Nanobody design against the DNA/RNA-binding protein Alba

The target is Alba, a DNA/RNA-binding protein from archaea of the Nitrososphaerota. The site is a mostly helical surface with an adjoining loop, where nonpolar side chains lie beside charged ones. All structures and binding outcomes described here come from computation rather than measurement.

Target sequence: MTSENSNKSNITEERNIIFIGTKPIMSYVSATLTQLSTRPSITIKARGKRITQAVDVSQMIVKRMDTVGYVISDVRISSDSLTSQDGKQRNVSNMEIDITKE

Starting nanobody (VHH) sequence: QVQLVESGGGLVQAGGSLRLSCAASGSTFPMDNMGWYRQAPGKQREVVATSIFGIFIYYADSVKGRFTISRDNDKNTVDLQMNNLKPEDTADYYCRAERDTSLFDFEYYWGQGTQVTVSS

Structure prediction before any mutation:
């Protein structure tokens, strides 16, 4: 219950993630490249129909970064159960894609 | 059609400096990526420095702190300022440029190379 545990969680994990939303695809490419300029890795996350865009972003980056040693190092898929506004539970697919310098 | 014209190579003593320049002609808009590679005798070509989408700048560990890449999008050029040169920097230096043709495809171009020789 000390502040030390919350500080560790907030400092490292949340800053290495790009969550794919409704912006143009090049906005996510730019954000990911900006993070990789100061970090050895980044995780791209997406849900539902945004998963295709996460794959597209990751492929654009890796095709350009391959010559400098960046690769897709892991892909994780899962499903969440969410409650919609109408009160029904619905499953939504999740994807996480890690890009790492080797 | 795109052509890369390189300049600035030559002979320099260790500790000296050179500036390489590369201009992309035949394009109506800036290249998406531009960078420098080198190949020493008996070795494979390696990346020295590159600018990807003008956002990500990469330097090989062996040149970090000594070399600086810079771009001028109006002139469609990329320069490599090489300071504190060492004999192991001796190589043919090649310009590479890339232009997107679609979301996932691009064309790439190589220059003819310019020789850099660093004497001790």
């Amino acid at each position: 219950m000390t502040s030390e545990n919350s500080n560790k969680s907030n400092i490292t994990e949340e800053r290495n993630i790009i969550f794919i939303g409704t912006k143009p695809i090049m906005s996510y490419v730019s954000a990911t490249l900006t993070q990789l300029s100061t970090r050895p890795s980044i995780t791209i996350k997406a849900r539902g129909k945004r998963i295709t865009q996460a794959v597209d972003v990751s492929q654009m980056i890796v095709k350009r970064m391959d010559t400098v040693g960046y690769v897709i190092s892991d892909v994780r898929i899962s499903s969440d159960s969410l409650t919609s506004q109408d009160g029904k539970q619905r499953n939504v697919s999740n994807m996480e894609i890690d890009i790492t310098k080797e | 059609q795109v052509q890369l014209v390189e300049s600035g190579g030559g002979l320099v003593q260790a500790g000296g400096s050179l500036r390489l320049s590369c201009a992309a002609s035949g394009s109506t808009f800036p290249m998406d990526n531009m960078g420098w590679y080198r190949q020493a005798p008996g070795k494979q070509r390696e990346v020295v420095a590159t600018s990807i989408f003008g956002i990500f700048i990469y330097y090989a560990d062996s040149v970090k702190g000594r070399f600086t890449i810079s771009r001028d999008n109006d002139k469609n050029t990329v320069d490599l300022q090489m300071n504190n040169l060492k004999p192991e920097d001796t190589a043919d230096y090649y310009c590479r440029a890339e232009r997107d043709t679609s979301l996932f495809d691009f064309e790439y171009y190589w220059g003819q190379g310019t020789q850099v020789t660093v004497s001790s």

Residues are numbered sequentially along each chain, not by an antibody scheme. At the start, the binder's CDR2 loop lays Ile52, Phe53, Ile55, Phe56 and Tyr58 across a patch around target Leu33 and Met65. Its CDR3 loop meets the region around target Met60 and Arg64. Each design carries one or more swaps in the binder and is compared with the parent, meaning the best design so far.

1. Glutamine in place of Ile55 is strongly disfavored by the calculation. In the parent, this CDR2 isoleucine rests against target Ser30, Leu33 and Thr34, whereas the new design has no reliably predicted binding position. A flexible, polar amide is probably a poor substitute for a compact hydrocarbon on this helical surface.

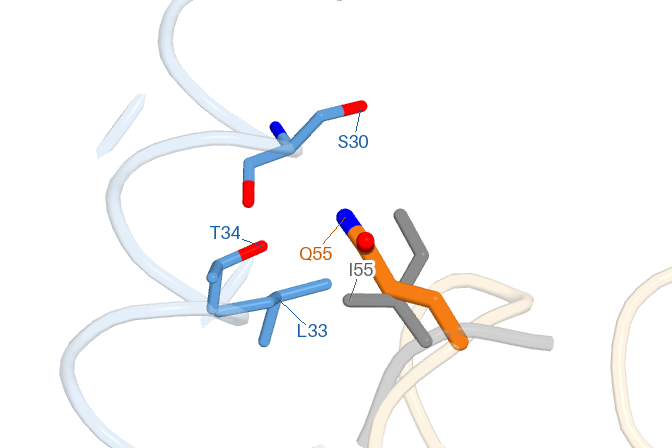
Glutamine (orange) in place of binder Ile55 (gray), overlaid on the parent's pose, with target Ser30, Leu33 and Thr34 in blue. Only one of the repeated predictions is pictured each time, with dashes for its possible hydrogen bonds; the text counts only contacts that most of the models share.

2. Tyrosine in place of Ile55 ranks far worse. The isoleucine's fit against target Ser30, Leu33 and Thr34 again gives way to an uncertain placement of the binder. Tyrosine offers plenty of nonpolar surface, so size and shape seem to matter here as well as polarity. The starting design remains the parent.

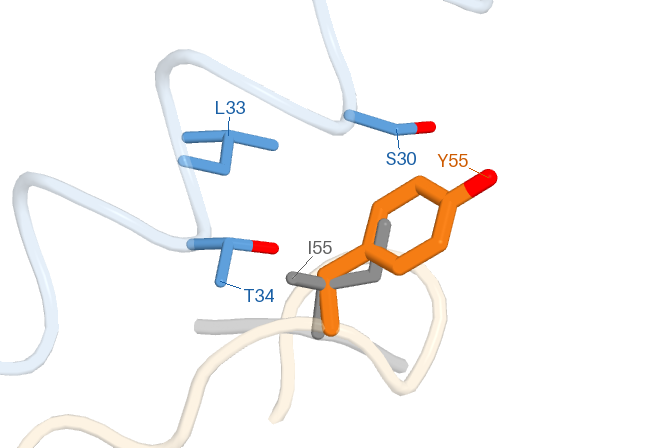
Tyrosine in place of binder Ile55, overlaid on the parent's pose beside target Ser30, Leu33 and Thr34.

3. With tyrosine in place of Phe53, predicted affinity increases. The CDR2 phenylalanine lies against target Met26, Val29, Leu33 and Arg64. Tyrosine keeps all but the Met26 contact and adds a hydrogen bond to Arg64. Elsewhere, backbone hydrogen bonds form from binder Ile55 to target Ser37 and from binder Leu103 to target Arg64, while binder Glu98 loses its salt bridge to that arginine. A ring with a polar tip plausibly suits this boundary between nonpolar and charged surface. This design becomes the parent.

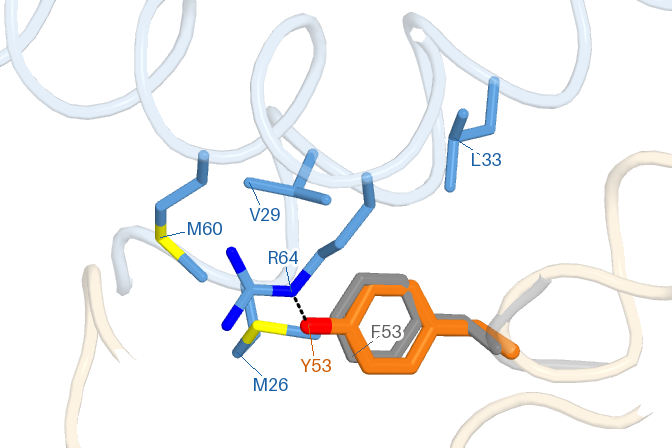
Tyrosine in place of binder Phe53, with target Met26, Val29, Leu33, Met60 and Arg64.

4. Glutamine in place of Tyr53 is predicted to diminish binding sharply. The tyrosine touches target Val29 and Leu33 and hydrogen-bonds to Arg64, but with glutamine the calculation finds no dependable arrangement of the complex. Glutamine can also form hydrogen bonds, which suggests that the ring's packing is an important part of what tyrosine supplies.

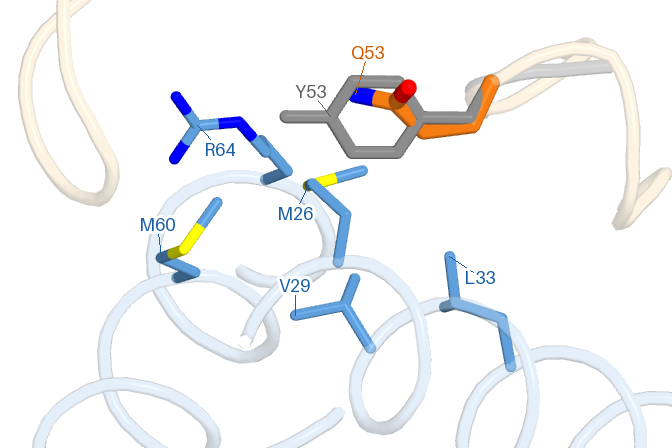
Glutamine in place of binder Tyr53, overlaid on the parent's pose near target Met26, Val29, Leu33 and Arg64.

5. Histidine in place of Asn33, together with leucine in place of Tyr53, ranks far worse. In the parent, binder Asn33 in CDR1 only grazes target Arg64, while Tyr53 both lies against it and hydrogen-bonds to it. The new design cannot be placed with any certainty. Losing the ring and hydroxyl is a plausible cause, but neither swap is tested alone.

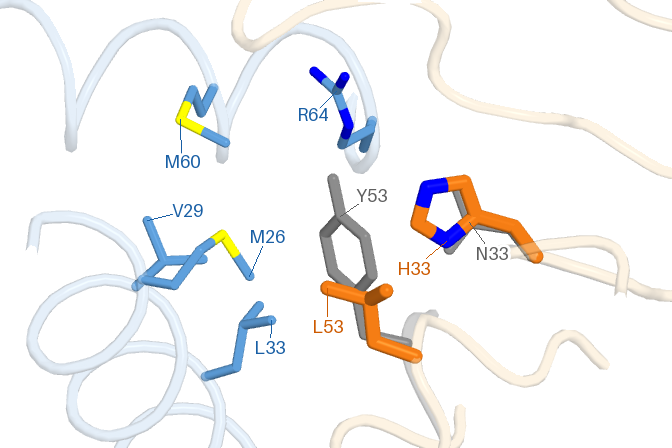
Histidine in place of binder Asn33 and leucine in place of Tyr53, overlaid on the parent's pose near target Val29, Leu33 and Arg64.

6. Tyrosine in place of Phe104 leaves predicted affinity about the same. This CDR3 ring sits against target Asp56, Gln59, Met60 and Lys63. Tyrosine gains a hydrogen bond to Asp56 but gives up Met60, and the backbone hydrogen bonds of binder Ile55 and Leu103 disappear. The gain and losses may offset one another, and the parent keeps Phe104.

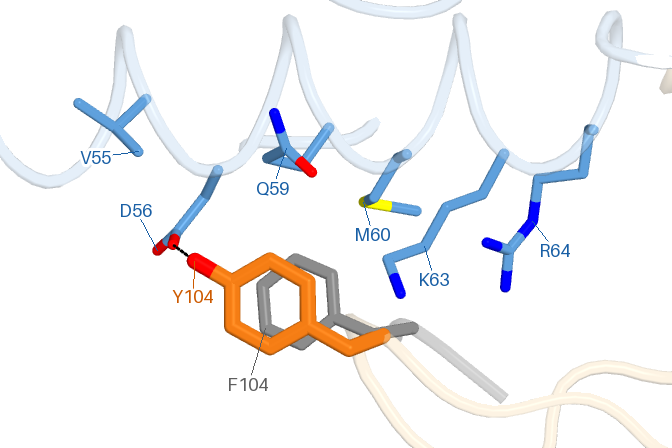
Tyrosine in place of binder Phe104, with target Asp56, Gln59, Met60 and Lys63.

7. With arginine in place of Tyr58, predicted affinity decreases. The CDR2 tyrosine leans on Val68 in the target's loop. Arginine instead contacts target Ser37 and hydrogen-bonds to the backbone of Leu36 and Ser37, while binder Thr50 and Phe56 pick up contact with Val68. These additions apparently do not make up for the aromatic ring.

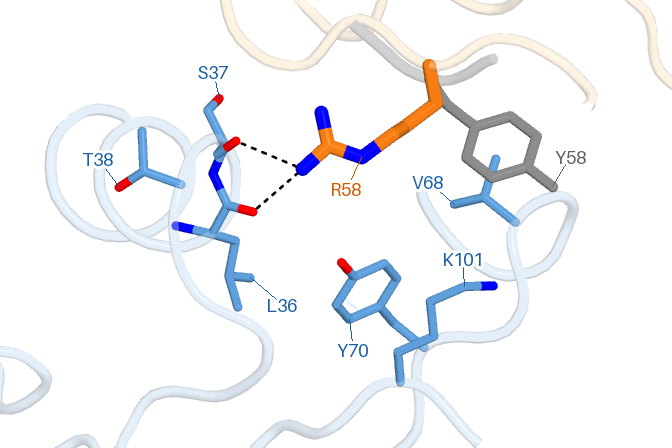
Arginine in place of binder Tyr58, with target Leu36, Ser37, Val68 and Tyr70.

8. Isoleucine in place of Tyr58 is heavily disfavored by the calculation. Both side chains touch target Val68, so the contacts do not explain the drop. A broad, flat ring may cover this spot better than a short, branched chain. Tyr58 stays.

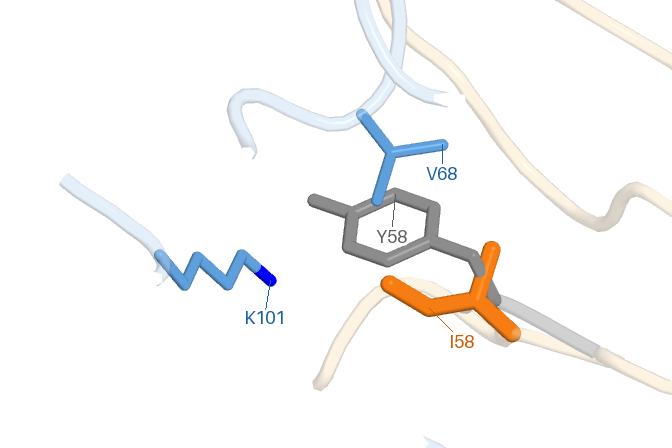
Isoleucine in place of binder Tyr58, with target Val68 and Lys101.

9. Leucine in place of Phe106 ranks about level with the parent. The CDR3 phenylalanine makes only glancing contact with target Lys63 and Arg64. Leucine settles against Arg64, and binder Ile52 gains contact with target Leu33. A ring seems unnecessary at this position, but the swap brings no clear advantage and is not kept in this round.

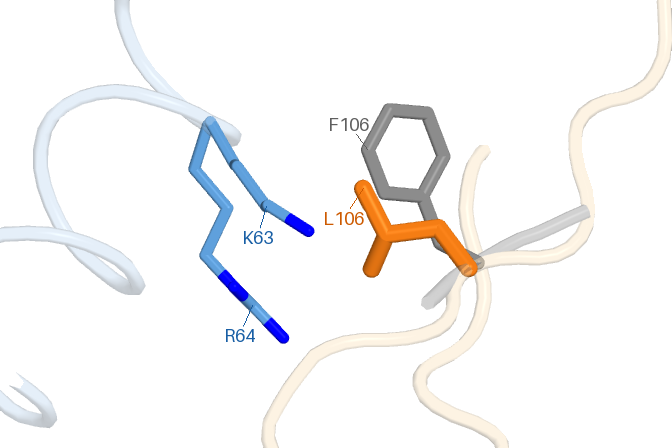
Leucine in place of binder Phe106, with target Lys63 and Arg64.

10. Leucine in place of Ile55 and glutamate in place of Asp100 are together predicted to diminish binding greatly. In the parent, Ile55 fits against target Ser30, Leu33 and Thr34, and Asp100 in CDR3 forms a salt bridge with target Arg64. No trustworthy model of the new complex emerges. Both swaps preserve chemical character while changing branching or length, so geometry probably matters at one position or both.

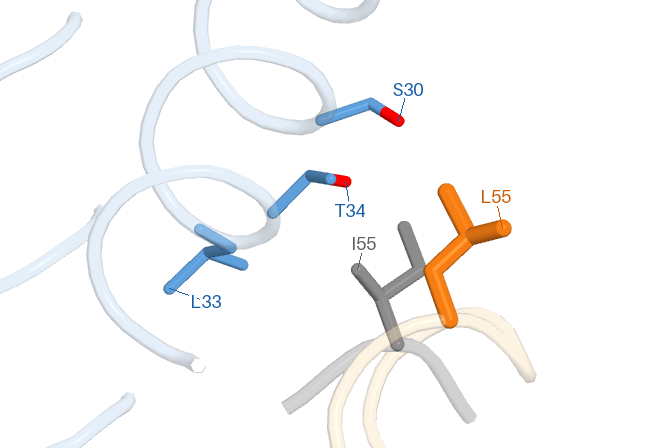
Leucine in place of binder Ile55, with target Ser30, Leu33 and Thr34.

11. Arginine in place of Leu103 is predicted to boost binding. The CDR3 leucine touches target Met60 and makes a backbone hydrogen bond to Arg64. Arginine retains both, adds contact with target Ile25 and forms a salt bridge with target Asp56. Its long hydrocarbon stem appears to do the leucine's job while its charged tip reaches an acidic partner. This design becomes the parent, carrying Tyr53 and Arg103.

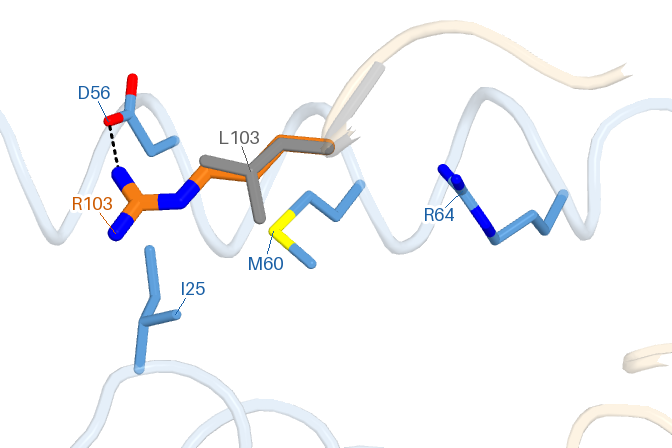
Arginine in place of binder Leu103, with target Ile25, Asp56, Met60 and Arg64.

12. Arginine in place of Glu98, combined with leucine in place of Phe106, is favored by the calculation. In the parent's CDR3, Glu98 has no lasting contact with the target, and Phe106 only brushes target Lys63 and Arg64. Leu106 now rests on both, and Arg98 lies against Arg64 despite their like charges. Binder Phe56 gains contact with target Val68, while binder Ser102 loses a backbone hydrogen bond to Arg64. Added packing may outweigh the repulsion. Leu106 alone is neutral in design 9, but that design has a different parent and Arg98 is never tested alone, so the credit goes to the pair. Both swaps pass into the new parent.

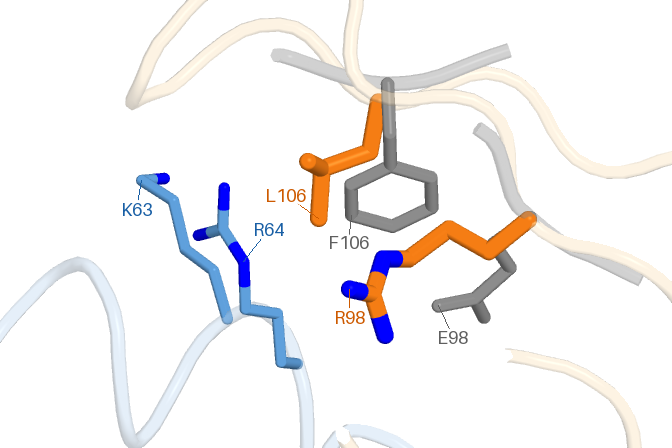
Arginine in place of binder Glu98 and leucine in place of Phe106, with target Lys63 and Arg64.

13. With leucine in place of Arg96 and tryptophan in place of Phe104, predicted affinity decreases steeply. Arg96 in the parent's CDR3 forms a salt bridge with target Asp66, whereas leucine makes no persistent contact. Tryptophan keeps the phenylalanine's packing with target Asp56 and Gln59, but loses Met60 and meets Lys63 through a backbone hydrogen bond instead. The missing charge pair, the bulkier ring or both could be responsible.

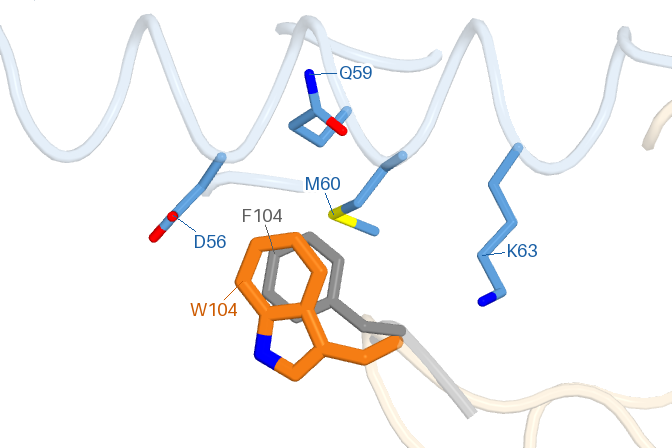
Tryptophan in place of binder Phe104, with target Asp56, Gln59, Met60 and Lys63.

14. Glutamate in place of Tyr58 ranks far worse. Like tyrosine, it touches target Val68, and it adds a salt bridge with target Lys101. Other contacts shift too: target Thr67 exchanges binder Tyr37 for Thr50 as its partner, binder Tyr53 gains target Met65, and binder Ile52 loses target Leu33. The new charge pair seems unable to compensate for the missing ring and the rearrangement.

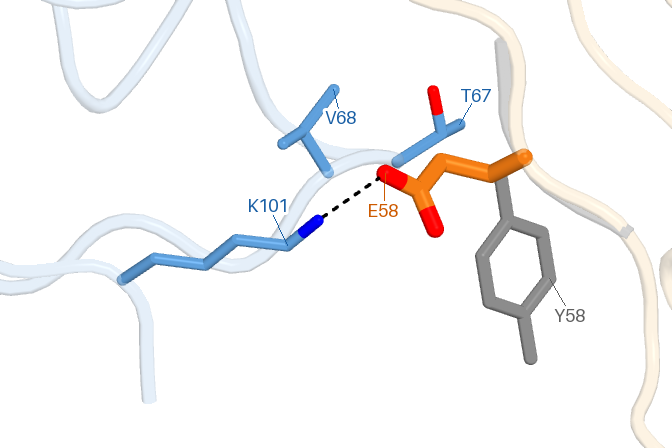
Glutamate in place of binder Tyr58, with the parent overlaid on the new pose near target Thr67, Val68 and Lys101.

15. The calculation strongly disfavors serine in place of Phe56. This CDR2 ring spans target Leu33, Leu36, Ser37, Met65, Val68 and Tyr70, and without it the binder's position is unresolved. A small polar side chain probably leaves much of this mainly hydrophobic patch uncovered.

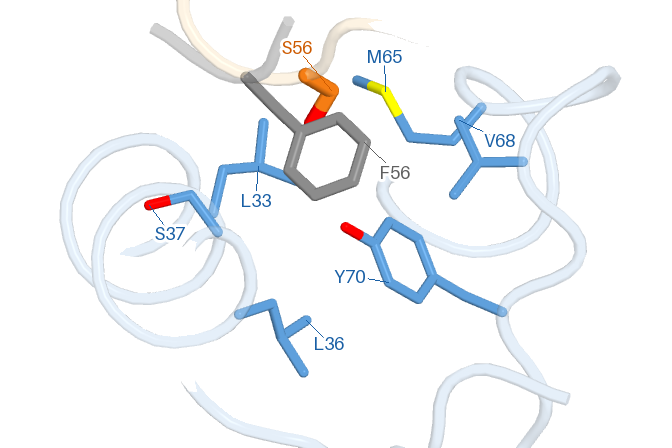
Serine in place of binder Phe56, with target Leu33, Leu36, Ser37, Met65, Val68 and Tyr70.

16. Histidine in place of Tyr108 makes little difference to predicted binding. The CDR3 tyrosine skims target Lys63, Arg64 and Asp66, and histidine stays in faint contact with Asp66 alone. The position appears peripheral to the interface, and the swap is not carried forward.

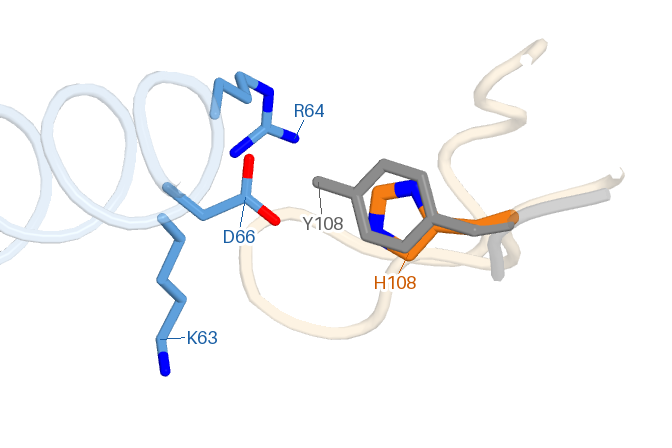
Histidine in place of binder Tyr108, with target Lys63, Arg64 and Asp66.

17. Phenylalanine in place of Tyr53, along with serine in place of Tyr58, ranks far worse. In the parent, Tyr53 contacts target Met26 and Leu33 and hydrogen-bonds to Arg64, while Tyr58 covers target Val68. The new design has no well-defined predicted placement. It undoes the swap of design 3 and removes the ring at position 58, so both changes may contribute, in unknown shares. The parent is unchanged.

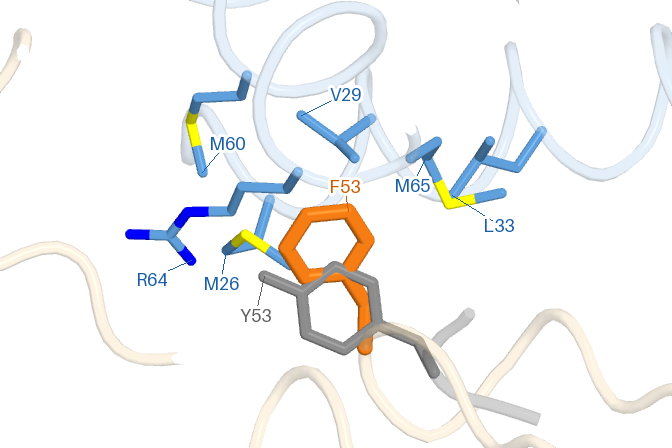
Phenylalanine in place of binder Tyr53, with target Met26, Val29, Leu33, Arg64 and Met65.

Design 12 is the best overall. It ranks far better than the start, and its interface is predicted with confidence. It carries tyrosine in place of Phe53, arginine in place of Glu98, arginine in place of Leu103 and leucine in place of Phe106.

Final sequence: QVQLVESGGGLVQAGGSLRLSCAASGSTFPMDNMGWYRQAPGKQREVVATSIYGIFIYYADSVKGRFTISRDNDKNTVDLQMNNLKPEDTADYYCRARRDTSRFDLEYYWGQGTQVTVSS

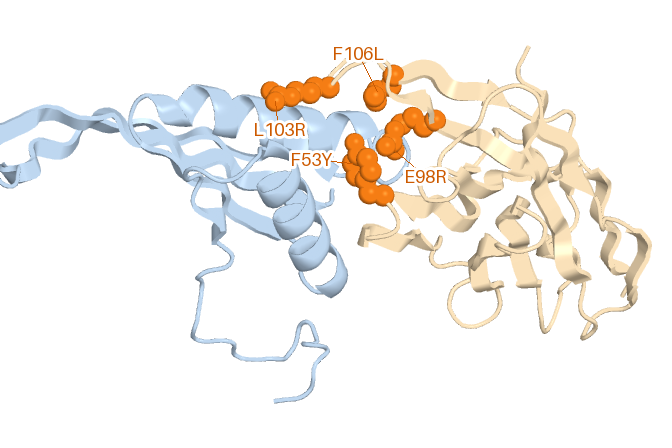
The final complex, with the target in pale blue, the binder in pale orange and the side chains that differ from the start as orange spheres.

Against this target, the predictions favor a closely fitted, largely nonpolar CDR2. Tyrosine is preferred at binder position 53, where it combines packing on target Met26 and Leu33 with a hydrogen bond to Arg64. Isoleucine is preferred at 55, against target Ser30, Leu33 and Thr34. Phenylalanine at 56 covers the patch between target Leu33 and Tyr70, and tyrosine at 58, over target Val68, outranks every replacement tried. Binder Ile52 adds to this surface, and framework residues Tyr37 and Val47 meet target Thr67, though no swap tests those three.

In CDR3, the predictions favor packing combined with charge pairing. Arginine suits position 103, where it spans target Ile25 and Met60 and reaches Asp56. Phenylalanine and tyrosine serve about equally at 104, and Arg98 with Leu106 is favored as a pair beside target Arg64. The salt bridges from binder Arg96 to target Asp66 and from binder Asp100 to target Arg64 look worth keeping, although each is altered only alongside another swap. Position 108 tolerates histidine.

The predictions argue against trading the CDR2 rings for nonaromatic side chains, putting glutamine or tyrosine at position 55, and giving up an aromatic contact to gain a hydrogen bond or salt bridge. New polar contacts fare best when the side chain also preserves most of the packing already there.